User: The target is RlpA, a probable endolytic peptidoglycan transglycosylase from Akkermansia, possibly just one domain of it: MLNVKSVKWFLPVLLLFLMPGCSTTEKCAQKTEPSVQEAEAHVKNAPYRVRGKRYTPMSVADALQYHETGYASWYGGKARRLKTSSGEYINPQRSMTAAHKTLPMPCKVKVTCLETGKSTVVRINNRGPFHSNRLIDLTTAAASRIGLHRRGVSRVRLEVISVGDGPHEVSAR

The starting design is an 82-residue minibinder: MSELEKFLKKAKGLSKEDFKKEFIDYFGIGPASEDDPETVELIDILFEYNKSKNGKFSKEDEEKAKELRKFGVGMILNGFLE

Predicted complex (target, then binder):
């Protein structure tokens, strides 16, 4: 990734040659700005409407800083193959995935159930829940992994781990 | 056959009350979500669909289904409405 194209300094050698420009180089060039731009081009975060209400998903940059606490529930039950709003097929009994209103898709999120202290990682690949009291709906598998499944709703902490997929995935700090 | 088709076949002839119970169990709707307006609407239109003689949504319910399928639990309509 780090093809440093800083042309901001070659002075001197030329200056003789060894200009200052020797480089601002390392620190600016080490940033992940290009990989953030690359992920942005491949995630689903366009605005959308549900029942007349407009939702505006986050940019990749904002998502990489995202953490939030709120209520979680679950879905999927006995169904073995459902197609999410991002177009992916899941098996709710095995897939570790979730629905979120405004995170870019796909992304990976660490979900910690505050009552049990257990955590898991889910892939965000669906939209919702659209009820104001809930932050995230997990698959049955994910909810069970963190002890949420039998409690109705529980409070969870969300922390984004990465945004994007495959060669375009960018990790949070 | 879509998961919704499988469910509707199994749920043929149920009362509204039993249809709702079976729907919630089959699709794993958490207790906090059972009374969400979109969940209630989805169950209602699917119950009427499954009770109908023609196997058709009413015109009104078809429009509701088109909106519901876009997100949330309404995703179960994907593959069924095609």
């Amino acid at each position: 990734m780090l093809n440093v194209k800083s042309v901001k300094w070659f002075l001197p050698v030329l200056l003789l040659f060894l200009m200052p420009g020797c480089s601002t180089t390392e620190k600016c060039a080490q940033k992940t700005e290009p990989s953030v731009q690359e992920a942005e081009a491949h995630v689903k975060n366009a605005p959308y409407r549900v029942r007349g209400k407009r939702y505006t998903p986050m940019s990749v940059a904002d998502a990489l800083q995202y953490h939030e606490t709120g209520y979680a529930s679950w879905y999927g039950g006995k169904a073995r193959r459902l197609k999410t709003s991002s177009g992916e097929y899941i098996n709710p009994q095995r897939s570790m995935t979730a629905a979120h209103k405004t995170l870019p898709m796909p992304c990976k999120v660490k979900v910690t159930c505050l009552e049990t202290g257990k955590s898991t990682v889910v892939r965000i690949n669906n939209r919702g829940p659209f009820h104001s009291n809930r932050l995230i709906d997990l698959t049955t598998a994910a909810a069970s992994r963190i002890g949420l499944h039998r409690r109705g709703v529980s409070r969870v902490r969300l922390e984004v781990i990465s945004v994007g997929d495959g060669p375009h995935e960018v990790s949070a700090r | 056959m879509s998961e919704l088709e499988k469910f509707l076949k199994k749920a043929k002839g149920l009362s509204k009350e039993d249809f709702k119970k079976e729907f919630i169990d089959y699709f794993g709707i958490g207790p906090a979500s059972e009374d969400d307006p979109e969940t209630v609407e989805l169950i209602d239109i699917l119950f009427e669909y499954n009770k109908s003689k023609n196997g058709k949504f009413s015109k009104e319910d078809e429009e509701k289904a088109k909106e519901l399928r876009k997100f949330g639990v309404g995703m179960i309509l994907n593959g069924f409405l095609e």

Where do they meet?

Reply: The binder's first two helices, and the loop after them, lie along the target's W74 to L82 stretch. That loop also reaches the target's H131 and R134. Further along the binder, F71 meets the target's V50 and F130, and M75 meets its Y75, L82 and T84. Every structure and binding outcome here is a computed prediction, not a measurement.

User: Take the starting design as the reference, to be replaced whenever a candidate does better. M75, in the binder's fifth helix, rests against the target's Y75, L82 and T84. Would you expect M75L to help engagement?

Reply: No, it should hinder engagement. No reliable binding arrangement emerges, so the new contacts are unknown. Branched leucine may fit this pocket less easily than flexible methionine.

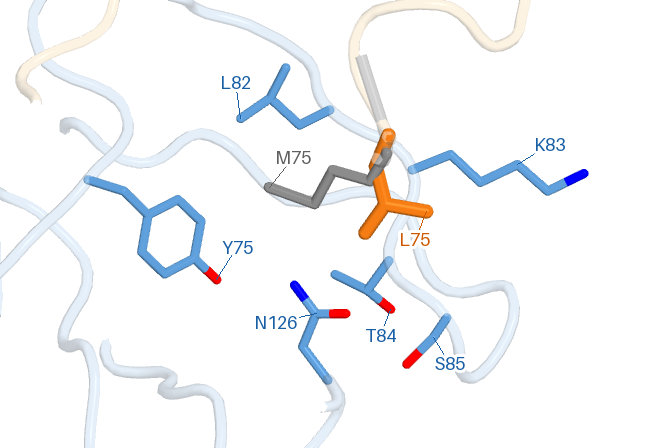
M75L beside the target's Y75, L82 and T84, with the old side chain gray, the new one orange and target residues blue. Only one of the repeated predictions is pictured each time, with dashes for its possible hydrogen bonds; the discussion ignores those that don't recur across predictions.

User: The binder's loop residue G30 forms a backbone hydrogen bond with the target's W74. Suppose G30S were present. Would it be a poorer binder?

Reply: No, a better one is predicted. Serine nestles against the target's W74, probably adding contact and steadying the loop. This becomes the reference.

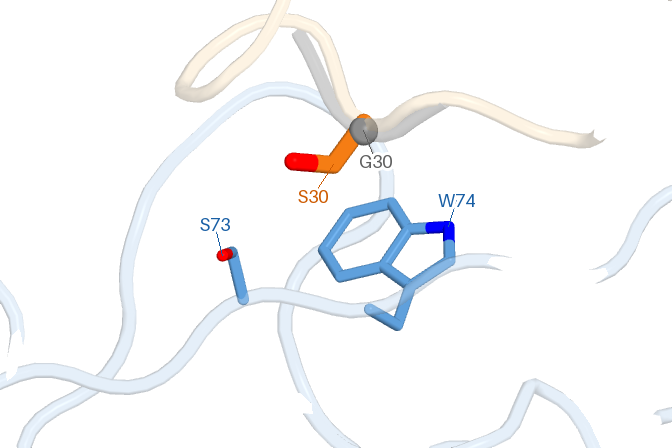
G30S beside the target's S73 and W74.

User: The binder's K10 and D25 are near the target's K78, the latter in a salt bridge. G72 bonds to the target's R127 backbone, and M75 occupies its pocket. Describe the consequence of K10S+D25E+G72M+M75F.

Reply: Decline, as predicted. S10 removes a like-charge pairing and E25 keeps the bridge. M72 meets the target's Y75, A99 and D137 without the backbone bond, while F75 loses the target's T84. Those losses may outweigh the gains, but no mutation is isolated.

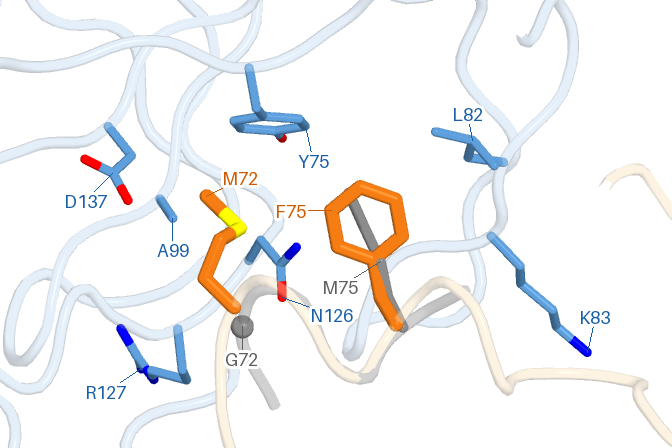
M75F and G72M with the target's Y75, L82, R127 and D137.

User: Loop residue G72 has that backbone bond, and G79, in the binder's fifth helix, has no lasting contact. With G72S+G79S, would the binder hold on more firmly?

Reply: Yes, more firmly in the model. S72 hydrogen-bonds to the target's D137, and S79 grazes its K83 and Y89. The new bond may help, as may reduced flexibility. Both mutations join the reference.

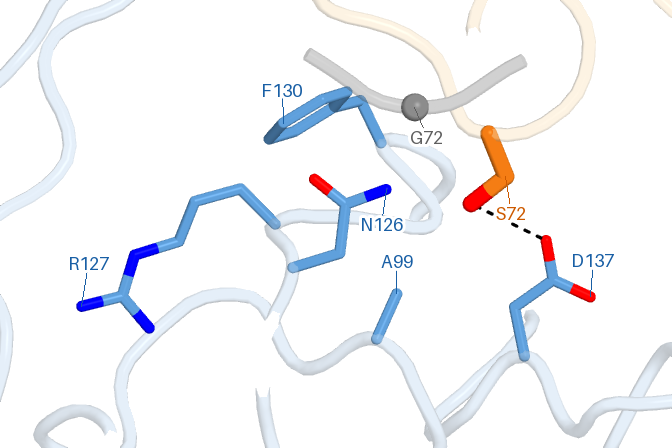
G72S with the target's R127, F130 and D137.

User: The binder's D36 engages the target's H131 and R134, and loop residue F71 lies against its V50, R51 and F130. Say what D36E+F71D does to the interaction.

Reply: It is predicted to loosen it greatly. E36 keeps only the R134 salt bridge, D71 touches only F130, and the binder's S30 loses its hydrogen bonds to the target's W74. Giving up the ring's nonpolar contact may contribute.

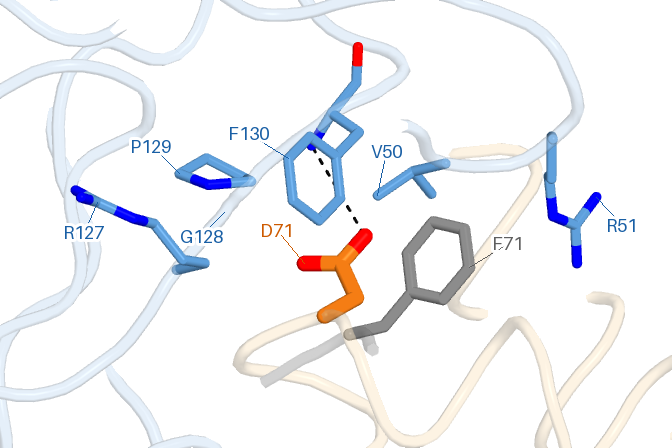
F71D with the target's V50, R51 and F130.

User: The binder's P31 touches the target's W74 and R150, L68 skims its R51, F71 is as before, and S72 bonds to its D137. Would you expect P31L+L68M+F71Q+S72T to help?

Reply: No, it should hinder engagement badly. L31 moves to the target's R151, M68 makes no lasting contact, and Q71 retains V50 and F130. T72 touches Y75 and D137 without the hydrogen bond. The binder's S30 also loses contacts, so removing proline may unsettle that loop.

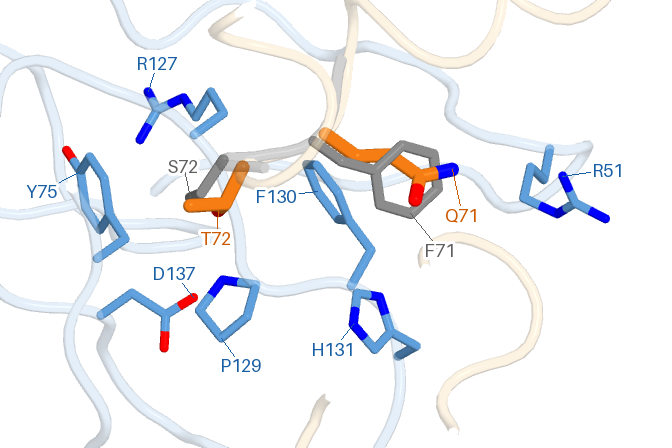
S72T and F71Q with the target's R51, Y75, F130 and D137.

User: D44, in the binder's third helix, makes no regular contact, while F71 covers the target's V50, R51 and F130. Suppose D44N+F71D were present. Would it be a poorer binder?

Reply: Yes, a much poorer one is predicted. N44 stays clear and D71 only brushes the target's F130. The binder shifts, and its E3 leaves the target's A79, R81 and L82. Perhaps nothing here compensates for the lost ring.

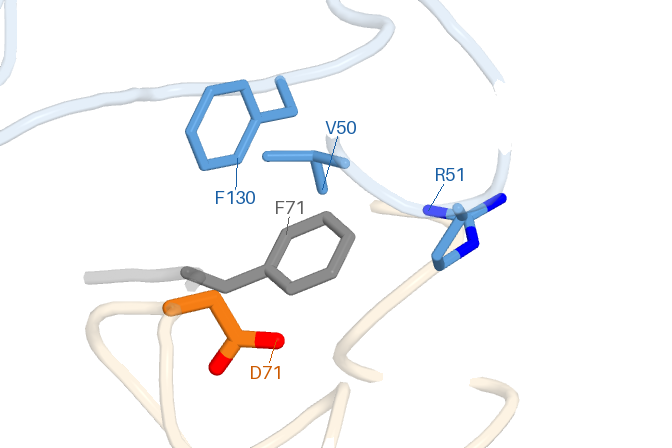
F71D near the target's V50, R51 and F130.

User: The binder's S30 lies against the target's S73 and W74, hydrogen-bonding to the latter. Its N78 bonds to the backbone of the target's K83 and T84. What follows from S30G+N78A?

Reply: Decline, and a large predicted one. The complex is too uncertain to assign contacts. Both mutations remove hydrogen-bonding side chains, and glycine has already fared worse than serine at 30, so the share due to N78A is unclear.

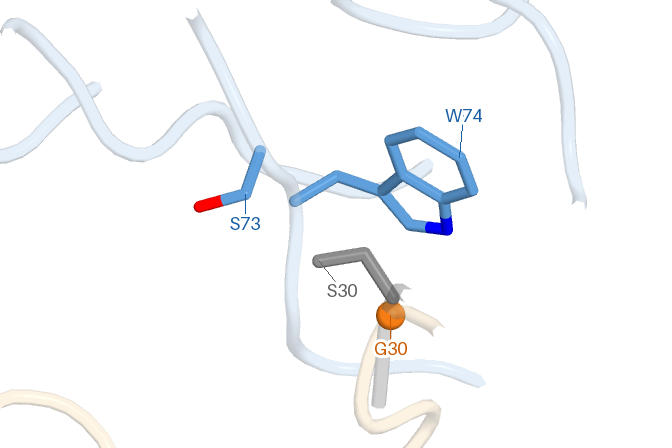
S30G beside the target's S73 and W74.

User: The binder's helical A11 and A65 have no lasting target contact. D36 engages the target's H131 and R134, and F71 its V50, R51 and F130. With A11S+D36E+A65L+F71D, would the hold be firmer?

Reply: Yes, the prediction is a firmer hold, and this becomes the reference. D71 touches the target's V50 and forms a salt bridge with R51, while E36 bridges to R134. The binder's E3 and Y26 gain contacts, though S30 loses some.

Since D36E+F71D alone fares far worse, A11S, A65L or both make the difference. Neither contacts the target, so they may act through the binder's fold, but the contacts cannot establish that.

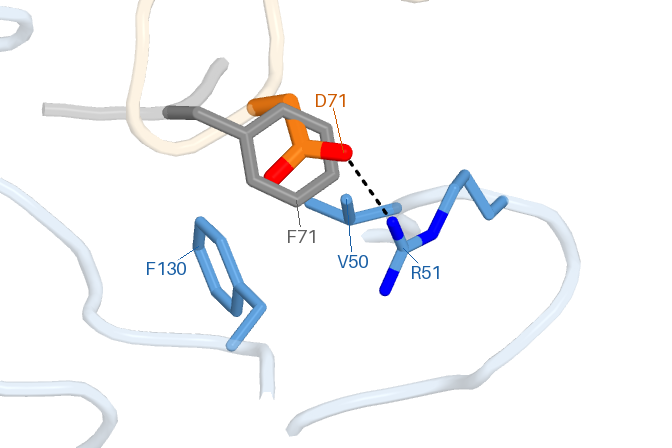
F71D alongside the target's V50, R51 and F130.

User: E3, in the binder's first helix, rests against the target's A79, R81 and L82 and bonds to the backbone of R80 and R81. Say what E3R does to the interaction.

Reply: It loosens it sharply in the model. R3 only grazes the target's K78 and A79, and the binder's Y26 loses backbone bonds there. Arginine cannot accept hydrogen bonds as glutamate does, and this basic loop probably repels it.

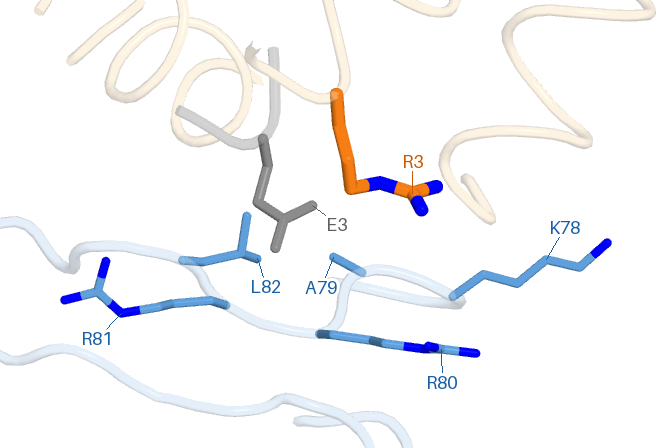
E3R with the target's K78, A79, R80, R81 and L82.

User: E3 has those same contacts. F27, in the binder's second helix, touches the target's A79 and L82 and bonds to its G77 backbone. Would you expect E3D+F27G to help?

Reply: No, it should hinder engagement severely. D3 just reaches the target's R80, G27 skims its G76, and the binder's Y26 loses contacts. Aspartate may be too short and glycine removes a nonpolar surface, but their effects cannot be separated.

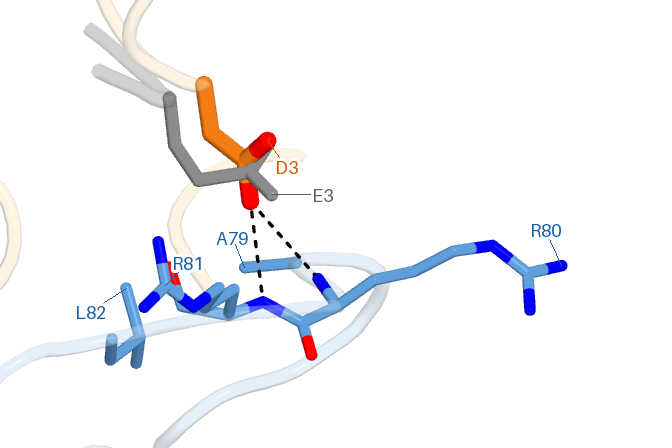
E3D with the target's A79, R80, R81 and L82.

User: Alongside E3 and F27, the binder's Y26 has backbone bonds to the target's K78 and A79, and G28 to its G76. Suppose E3Y+Y26I+F27S+G28W were present. Would it be a poorer binder?

Reply: Yes, far poorer by prediction, with no dependable placement on the target. Together these mutations probably disrupt the backbone pairing, and tryptophan may not fit where glycine sits.

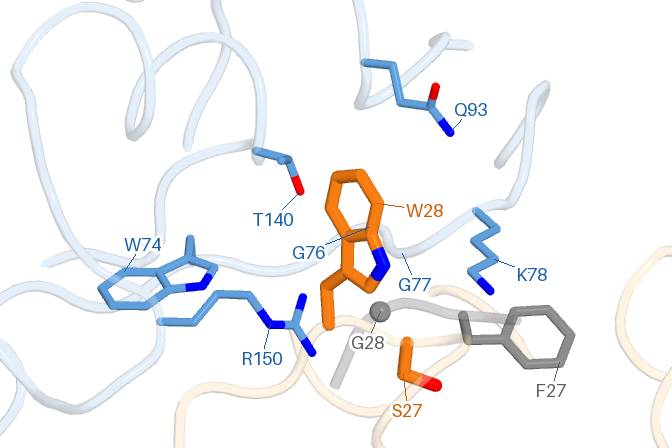
G28W and F27S with the target's W74, G76, G77 and K78.

User: The binder's S72 now bonds to the target's F130 backbone, and M75 touches its Y75, L82, K83, T84 and N126. What is the consequence of S72I+M75F?

Reply: None, as far as the prediction shows, so the reference stays. I72 meets the target's A99, G128 and D137, while F75 keeps Y75 and L82. New packing may offset the lost contacts.

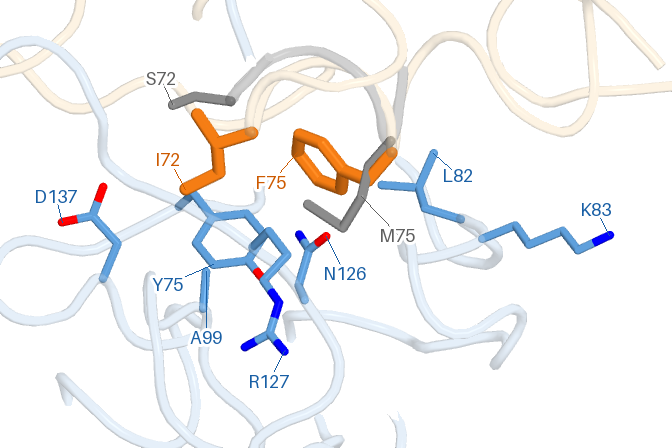
M75F and S72I with the target's Y75, L82, A99 and D137.

User: Y26, in the binder's second helix, lies against the target's K78 and A79 and bonds to their backbone. With Y26L, would the binder hold on more firmly?

Reply: No, much less firmly in the model. L26 keeps the same contacts, so these don't explain the drop. The binder's F27 loses its bond to the target's G77, and D71 leaves V50, suggesting that tyrosine helps position the wider interface.

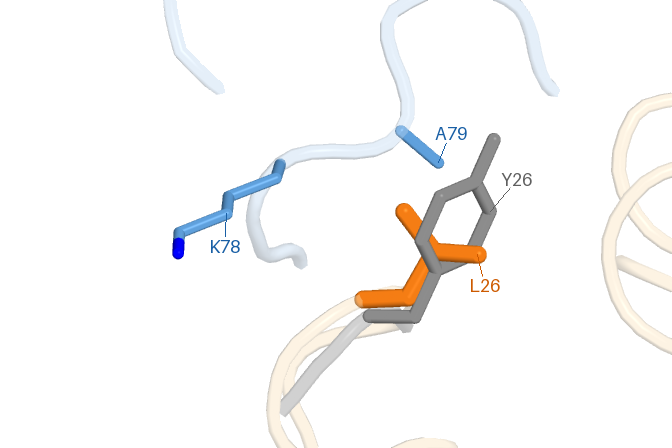
Y26L beside the target's K78 and A79.

User: The binder's G28 bonds to the target's G76, and E36 bridges to its R134. In the binder's third helix, P37 has no regular contact and E38 brushes the target's R51 and H131. Say what G28E+E36V+P37R+E38F does to the interaction.

Reply: It is predicted to loosen it greatly, leaving no trustworthy arrangement to inspect. Crowding at 28 or losing acidic groups near target arginines could each contribute.

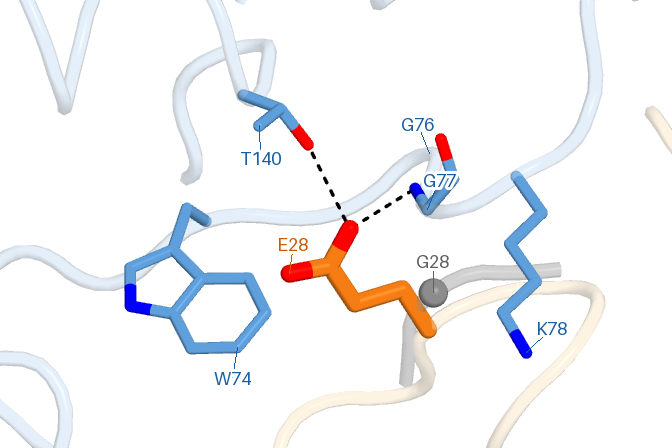
G28E with the target's W74, G76, G77 and K78.

User: D25, in the binder's second helix, forms a salt bridge with the target's K78. Would you expect D25M to help?

Reply: No, it should hinder engagement considerably. M25 only skims the target's G77 and K78. Uncharged methionine cannot keep the bridge, which likely explains the loss.

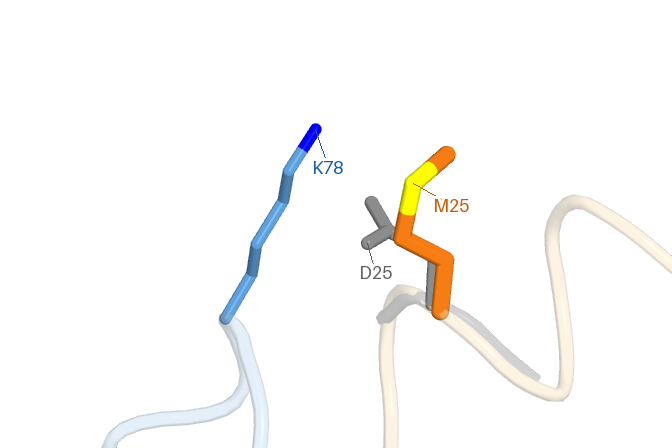
D25M beside the target's K78.

User: Which design comes out best, and what does this target want?

Reply: The best carries A11S+G30S+D36E+A65L+F71D+G72S+G79S: MSELEKFLKKSKGLSKEDFKKEFIDYFGISPASEDEPETVELIDILFEYNKSKNGKFSKEDEEKLKELRKDSVGMILNSFLE

It is predicted to bind far better than the starting design, with a confidently modelled interface.

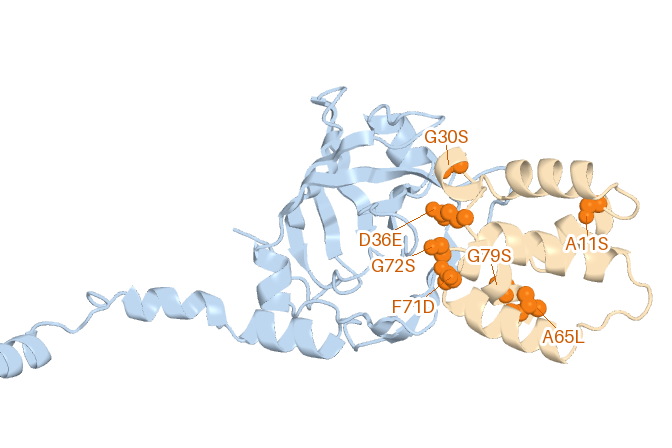
The whole final complex, with the target pale blue, the binder pale orange and side chains that differ from the start as orange spheres.

The predictions favor acidic groups facing the target's basic surface: binder E3 at the R80 and R81 backbone, D25 at K78, and E36 or D36 at R134. They favor keeping aromatic Y26 and F27, followed by G28, along the target's G76 to A79, and a small polar S30 beside its S73 and W74. The best design also has M75 in the target's Y75, L82 and T84 pocket, N78 bonding to the K83 and T84 backbone, and S72 bonding to F130, although isoleucine at 72 and phenylalanine at 75 are tolerated together. D71 facing the target's R51 is favored only in the candidate that also carries A11S+A65L.

The predictions argue against a positive charge at binder position 3, removing the acid at 25, and leucine at 26 or 75. Larger residues at 28 also look risky, though they appear only alongside other mutations.